User: The target is a peptidoglycan binding-like domain-containing protein from a Gammaproteobacteria bacterium.

Target sequence: MLNGLLVSLMPDRLRAESPRVQITDGERQTALRRETIRRVQSRLQQRGLYGGAIDGRYTEATRSALIAFQSDLDFETTGFPDQTTLWRLLRN

Starting nanobody, numbered sequentially: EVQLVESGGGLVQAGGSLRLSCVASGIIISDDVMAWYRQPPGNERDWVATIYKGNTYYADSVKGRFTVSRDNAKNTLYLQMNSLEPEDTATYYCWDGEYNIWGQGTLVTVSS

Predicted complex (target, then binder):
């Protein structure tokens, strides 16, 4: 009961599902929620790699910042948000 | 005080060239992610180019025409702009990612 009451007090934006964004790298594609892309952008900014808006748009700026992050990890610098890259960026 | 100061903007005819400078004071920029952004009149700020370590990255609209570089001895970031087009008209901003600071901008106007 208390957990249900606490959930009902949350702002609508926390309860609403963010739209998915299609991201392509040649033959690869994935769909991420806009909220997930905002987390990616925020984490890239915290690392000093991204100066653009935290808006959930997977732009050239966001892709370039992800390339720089992948380069720091000696990953293939694709700028594609693969599962390994996301796990390394979004973990605590 | 930590500060980025852009210079080198001005009026240029289409097809011309300009070199923008961004001088940093109060910080050392040599290892920082540094970038150029631009804001066309009445539009949002767009990413132009980034330099980080030994790598440079460019927006598709400027590839082959613009070159970002850094002179660590002068603590200065550069943007060499060649083959300028009217679409390149904007205020150009320097950004340091380590400190998340911006310069005040320098206006580039490209006339046809």
């Amino acid at each position: 009961m208390l957990n249900g009451l606490l959930v009902s007090l949350m702002p609508d934006r926390l309860r609403a599902e963010s739209p998915r964004v299609q991201i392509t790298d040649g033959e690869r594609q994935t769909a991420l929620r806009r909220e997930t892309i905002r987390r990616v952008q925020s984490r890239l900014q915290q690392r000093g790699l991204y100066g653009g808006a935290i808006d959930g748009r997977y732009t050239e700026a966001t892709r370039s910042a992800l390339i720089a992050f992948q380069s720091d990890l000696d990953f293939e610098t694709t700028g594609f948000p693969d599962q390994t890259t996301l796990w390394r960026l979004l973990r605590n | 005080e930590v500060q980025l100061v852009e210079s080198g903007g001005g009026l240029v005819q289409a097809g011309g060239s300009l070199r923008l400078s961004c001088v940093a004071s109060g910080i050392i920029i040599s290892d920082d992610v540094m970038a150029w952004y631009r804001q066309p009149p009445g539009n949002e700020r767009d990413w132009v180019a980034t330099i980080y370590k030994g790598n440079t990255y460019y927006a598709d609209s400027v590839k082959g025409r613009f070159t970002v570089s850094r002179d660590n001895a002068k603590n200065t970031l550069y943007l060499q702009m060649n083959s300028l087009e009217p679409e390149d008209t904007a205020t150009y901003y320097c950004w340091d990612g380590e400190y998340n600071i911006w310069g005040q901008g320098t206006l580039v106007t490209v006339s046809s």

Advisor: All structures and binding effects here are computed by a model rather than measured.

User: Do G to A at position 97 and N to S at position 100 cost us anything in binding?

Advisor: Yes, a great deal of predicted binding is lost. In the starting design, these CDR3 residues only brush the target, G97 at G48 and N100 at Q45. The mutant has no reliable pose, so its contacts are unknown, and neither mutation can be singled out.

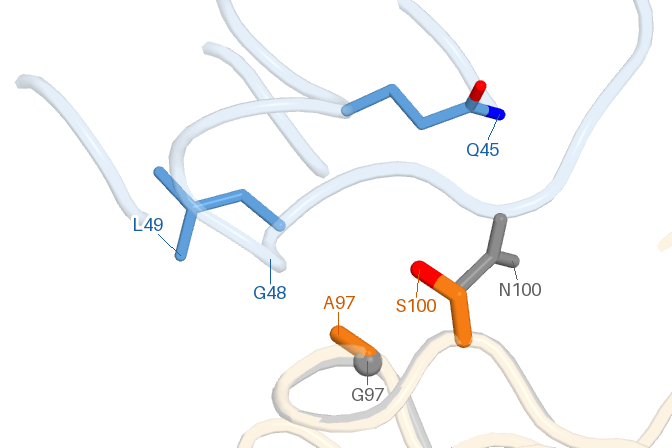
G to A at position 97 and N to S at position 100, overlaid on the earlier pose near target Q45, G48 and L49, with old side chains gray, new ones orange and target residues blue. Dashes in these pictures mark polar contacts in a single prediction; a bond that most other predictions lack is treated as absent in the text.

User: If G to Q at position 97 went in alone, would the complex be more or less stable?

Advisor: Much less stable, the model predicts, and it again cannot place the binder with confidence. Glycine makes little contact with target G48, so its value may lie in leaving room or allowing a backbone shape that other residues resist.

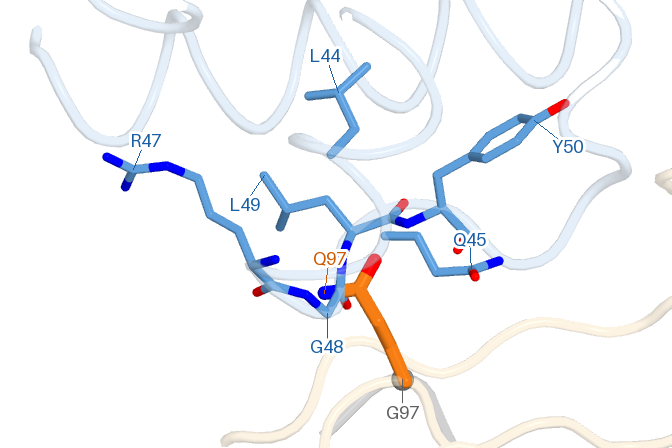
G to Q at position 97, overlaid on the earlier pose near target Q45, G48 and L49.

User: Is A to N at position 59 harmful or helpful?

Advisor: Harmful, by prediction. This CDR2 position only grazes target E60 with either residue. The larger, polar asparagine gains no hydrogen bond to the target, but the contacts do not explain the loss.

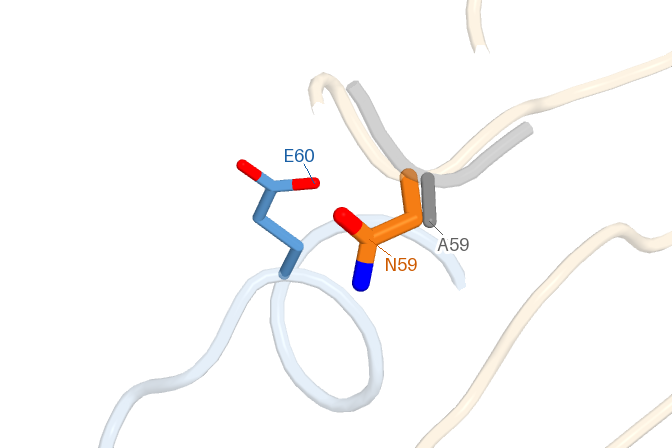
A to N at position 59, beside target E60.

User: Would a mutant with Y to G at position 58 and N to H at position 100 bind less well than the incumbent?

Advisor: No, it is expected to bind about as well. Position 58 in CDR2 gives up a faint contact with target E60, while H100 rests against target Q45 more fully than asparagine does. Binder V33 also loses its packing against target G48. These shifts may cancel, and the starting design remains the incumbent.

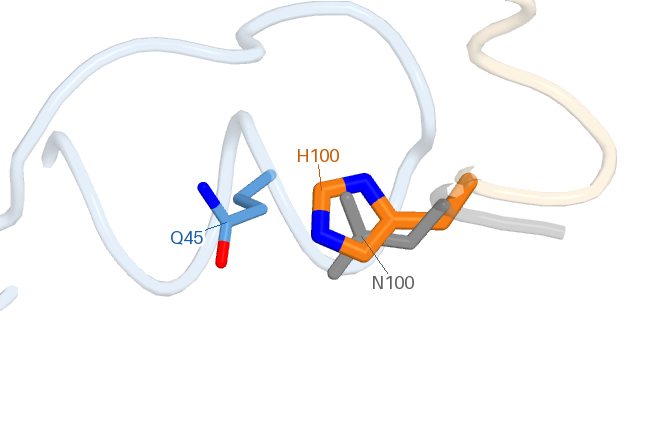
N to H at position 100, beside target Q45.

User: Do Y to M at position 58 and W to Y at position 95 cost us any binding?

Advisor: Yes, the predicted loss is large. In the incumbent, W95 of CDR3 lies across target L49, Y50 and G51, while Y58 hardly reaches target E60. The mutant yields no dependable pose. Since the previous mutant tolerates losing Y58, I suspect tyrosine cannot cover the patch that tryptophan does, though that mutation is not isolated.

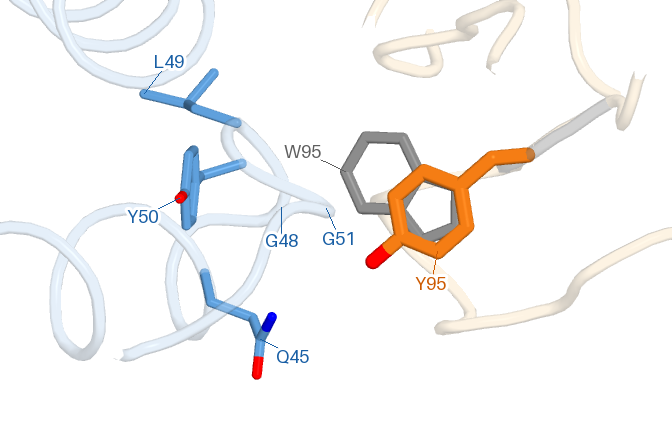
W to Y at position 95, overlaid on the earlier pose near target L49, Y50 and G51.

User: With Y to D at position 57 and G to S at position 97, would the complex be more or less stable?

Advisor: Far less stable in the model, with no trustworthy pose. Binder Y57 in CDR2 normally leans on I67 of a target helix, a nonpolar partner ill suited to aspartate. Serine also adds a side chain at position 97, beside target G48. Either could be responsible.

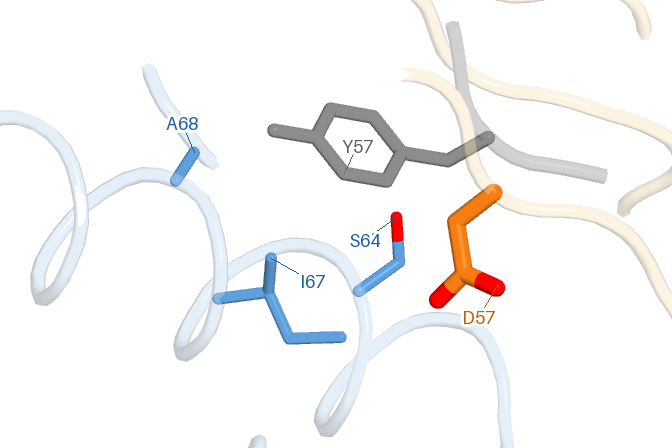
Y to D at position 57, near target S64, I67 and A68.

User: Are A to I at position 59 and G to R at position 97 harmful or helpful?

Advisor: Very harmful, as computed. The original residues make only glancing contacts with target E60 and G48, and the mutant's placement is uncertain. Both mutations add bulk where an earlier single enlargement already hurts the prediction, so both may contribute.

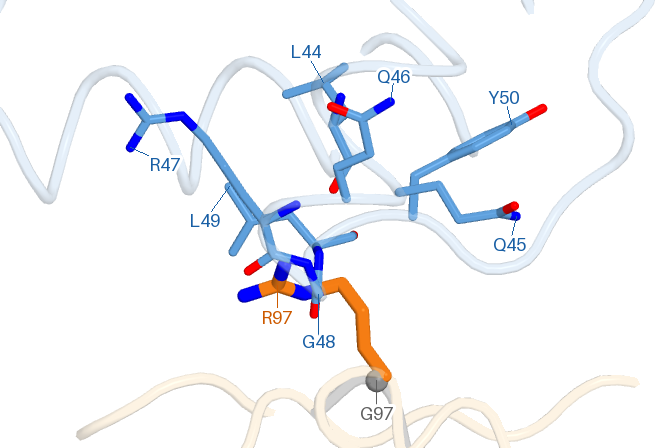
G to R at position 97, overlaid on the earlier pose near target Q45, G48 and L49.

User: Would a mutant with V to A at position 33 and Y to N at position 52 bind less well than the incumbent?

Advisor: No, it is predicted to bind better, and it becomes the incumbent. In CDR1, V33 presses against target G48 and L49, whereas A33 just skims them. In CDR2, N52 keeps the tyrosine's hydrogen bond to target D72 but gives up its packing against L49, A68 and D72.

Meanwhile, binder K53 gains packing against target D72, and binder Y57 against target A68. The smaller side chains may let CDR2 settle closer to the helix, though the credit belongs to the pair.

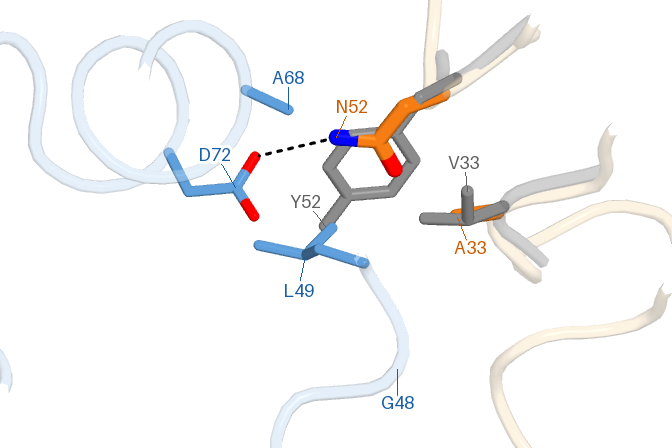
Y to N at position 52 and V to A at position 33, near target G48, L49, A68 and D72.

User: From that new incumbent, does A to Y at position 33 cost us anything?

Advisor: Yes, modelled binding drops sharply and no convincing pose emerges. Alanine sits lightly against target G48 and L49. Valine also fits there in the starting design, but a tyrosine ring is probably too large for the space.

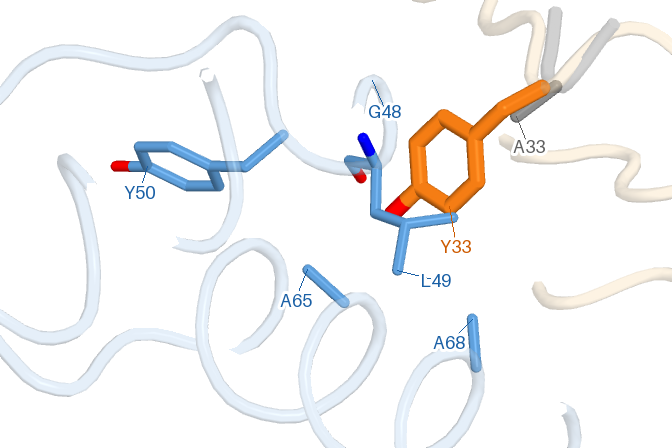
A to Y at position 33, overlaid on the earlier pose near target G48, L49 and A68.

User: If K to N at position 53 went in, would the complex be more or less stable?

Advisor: Much less stable, according to the prediction. K53 in CDR2 lies against target D72 and forms a salt bridge with it, and the mutant has no well-defined pose. Asparagine is uncharged and may be too short to offer a hydrogen bond instead.

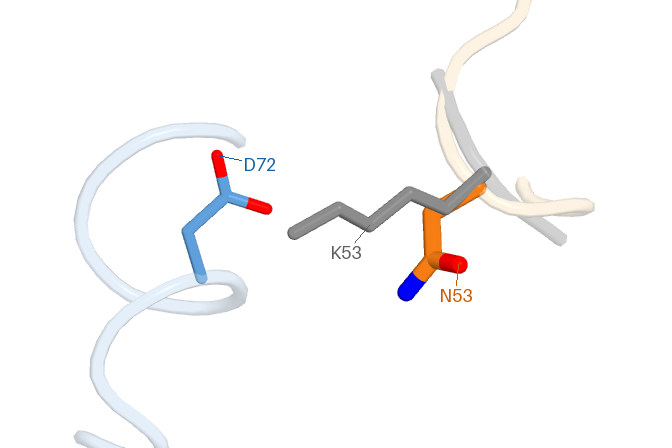
K to N at position 53, overlaid on the earlier pose beside target D72.

User: Are K to H at position 53 and Y to F at position 57 harmful or helpful?

Advisor: Neither; they are predicted to be roughly neutral, and the incumbent stays. H53 replaces the salt bridge and packing at target D72 with a hydrogen bond, while F57 keeps the tyrosine's contacts with target I67 and A68. This suggests that a well-placed donor can serve at 53, and that the ring matters more than the hydroxyl at 57.

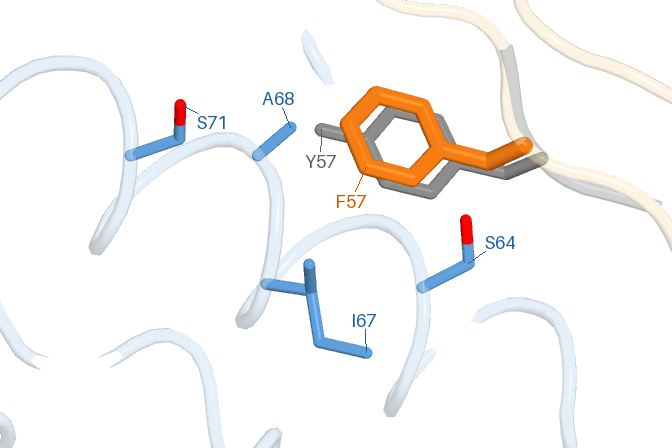
Y to F at position 57, near target I67 and A68.

User: Would a mutant with K to R at position 53 and Y to D at position 57 bind less well than the incumbent?

Advisor: Yes, far less well by prediction, and its pose is unresolved. Arginine could in principle pair with target D72 as lysine does, but aspartate removes the ring that covers target I67 and A68. That makes position 57 the likelier cause, without clearing arginine.

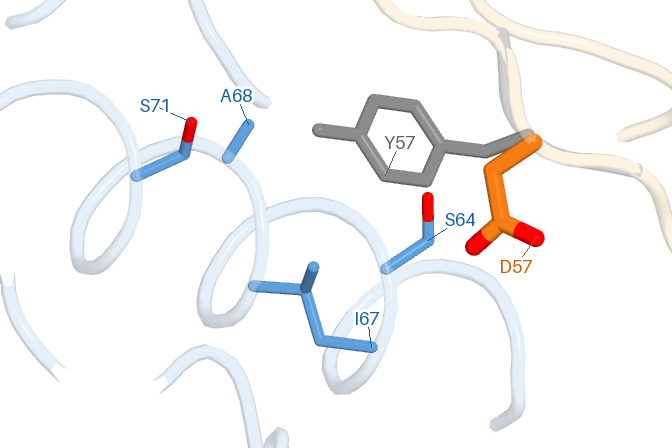
Y to D at position 57, overlaid on the earlier pose near target I67 and A68.

User: Do Y to F at position 57 and N to D at position 100 cost us any binding?

Advisor: Yes, the computed loss is large, and the model finds no secure placement. Phenylalanine preserves the contacts with target I67 and A68 when paired with H53, so suspicion falls on the new negative charge at position 100. Still, the light contact between N100 and target Q45 does not explain so large an effect.

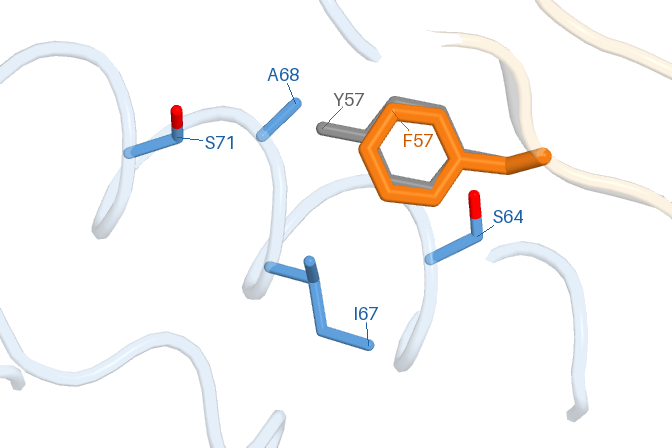
Y to F at position 57, overlaid on the earlier pose near target I67 and A68.

User: With K to L at position 53, would the complex be more or less stable?

Advisor: It is expected to be far less stable, with no reliable pose. Leucine offers target D72 neither lysine's salt bridge nor histidine's hydrogen bond. Nonpolar bulk alone seems a poor partner for that carboxylate.

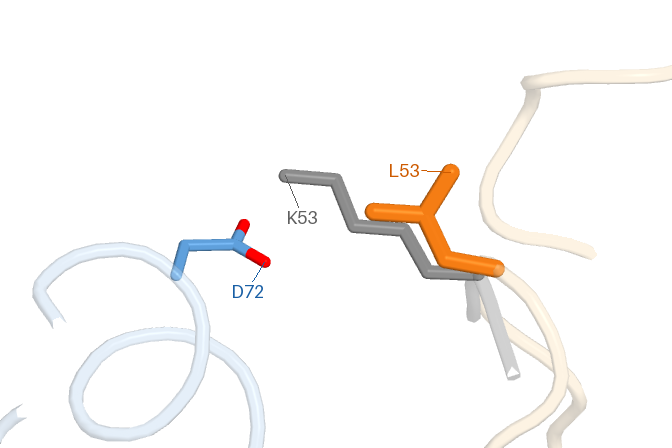
K to L at position 53, overlaid on the earlier pose beside target D72.

User: Is E to S at position 98 harmful or helpful?

Advisor: Helpful, the model predicts, and this mutant becomes the incumbent. Both residues at this CDR3 position have only marginal contact with target G48, so direct contacts do not account for the gain. Removing a long, charged side chain may suit the loop next to G97.

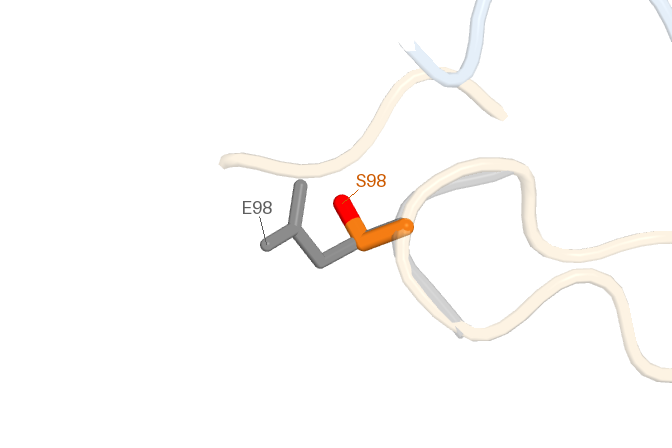
Close-up of E to S at position 98, with no target residue near enough to be drawn.

User: Would a mutant with A to S at position 33 and Y to R at position 57 bind less well than that incumbent?

Advisor: Yes, much less well in the prediction. S33 gains a hydrogen bond to the backbone of target G48, but the arginine at binder position 57 keeps only target I67 and loses A68. Binder N52 also loses its hydrogen bond to target D72, and K53 its packing there. The new bond apparently cannot offset a looser CDR2, although the two mutations cannot be separated.

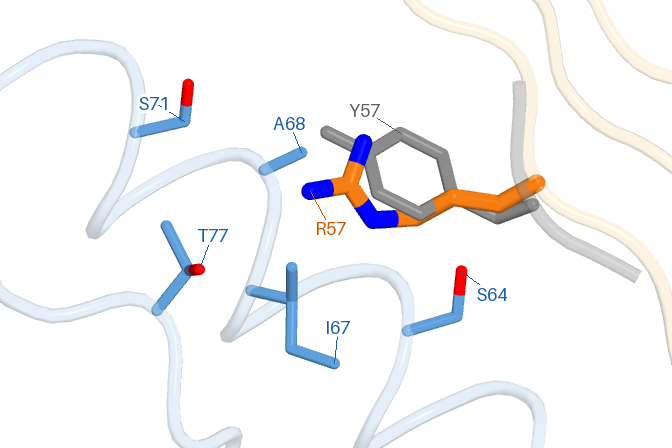
Y to R at position 57, near target I67, A68 and S71.

User: Which design is best overall, and what does this target want from a binder?

Advisor: The best carries V to A at position 33, Y to N at position 52 and E to S at position 98. It is predicted to bind far better than the start, with a confidently modelled interface.

Final sequence: EVQLVESGGGLVQAGGSLRLSCVASGIIISDDAMAWYRQPPGNERDWVATINKGNTYYADSVKGRFTVSRDNAKNTLYLQMNSLEPEDTATYYCWDGSYNIWGQGTLVTVSS

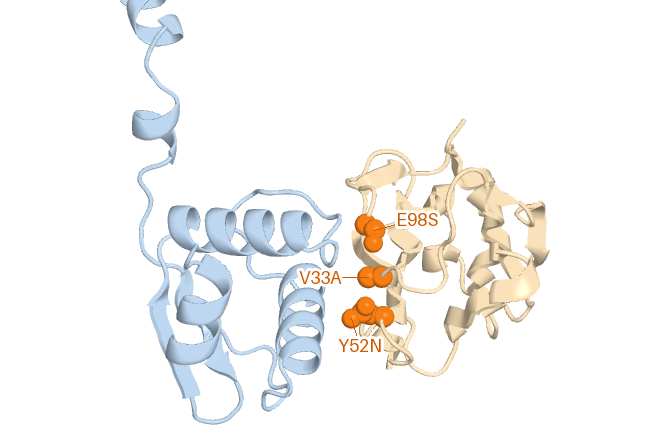
The whole final complex, with the target pale blue, the binder pale orange and the side chains that differ from the start as orange spheres.

Along the target's helical face, the predictions favor a binder with N52 hydrogen bonding to D72, lysine or perhaps histidine at 53 engaging the same aspartate, and an aromatic ring at 57 over I67 and A68. At the target's loop, they favor W95 across L49, Y50 and G51, with glycine at 97 and small residues at 33 and 98. Binder N100 rests against target Q45.

The framework contributes too, though no mutant tests it. Binder Y37 hydrogen bonds to the backbone of target G51 and G52, and W102 contacts G51. Binder E44 forms a salt bridge with target R57, W47 covers target E60, A61 and S64, and binder D60 makes a backbone hydrogen bond to target E60 despite their like charges.

The clearest things the predictions disfavor are tyrosine at 33, asparagine or leucine at 53, asparagine at 59 and glutamine at 97. Combined mutants also argue, less firmly, against other side chains at 97, a charge at 57, a smaller ring at 95 and aspartate at 100.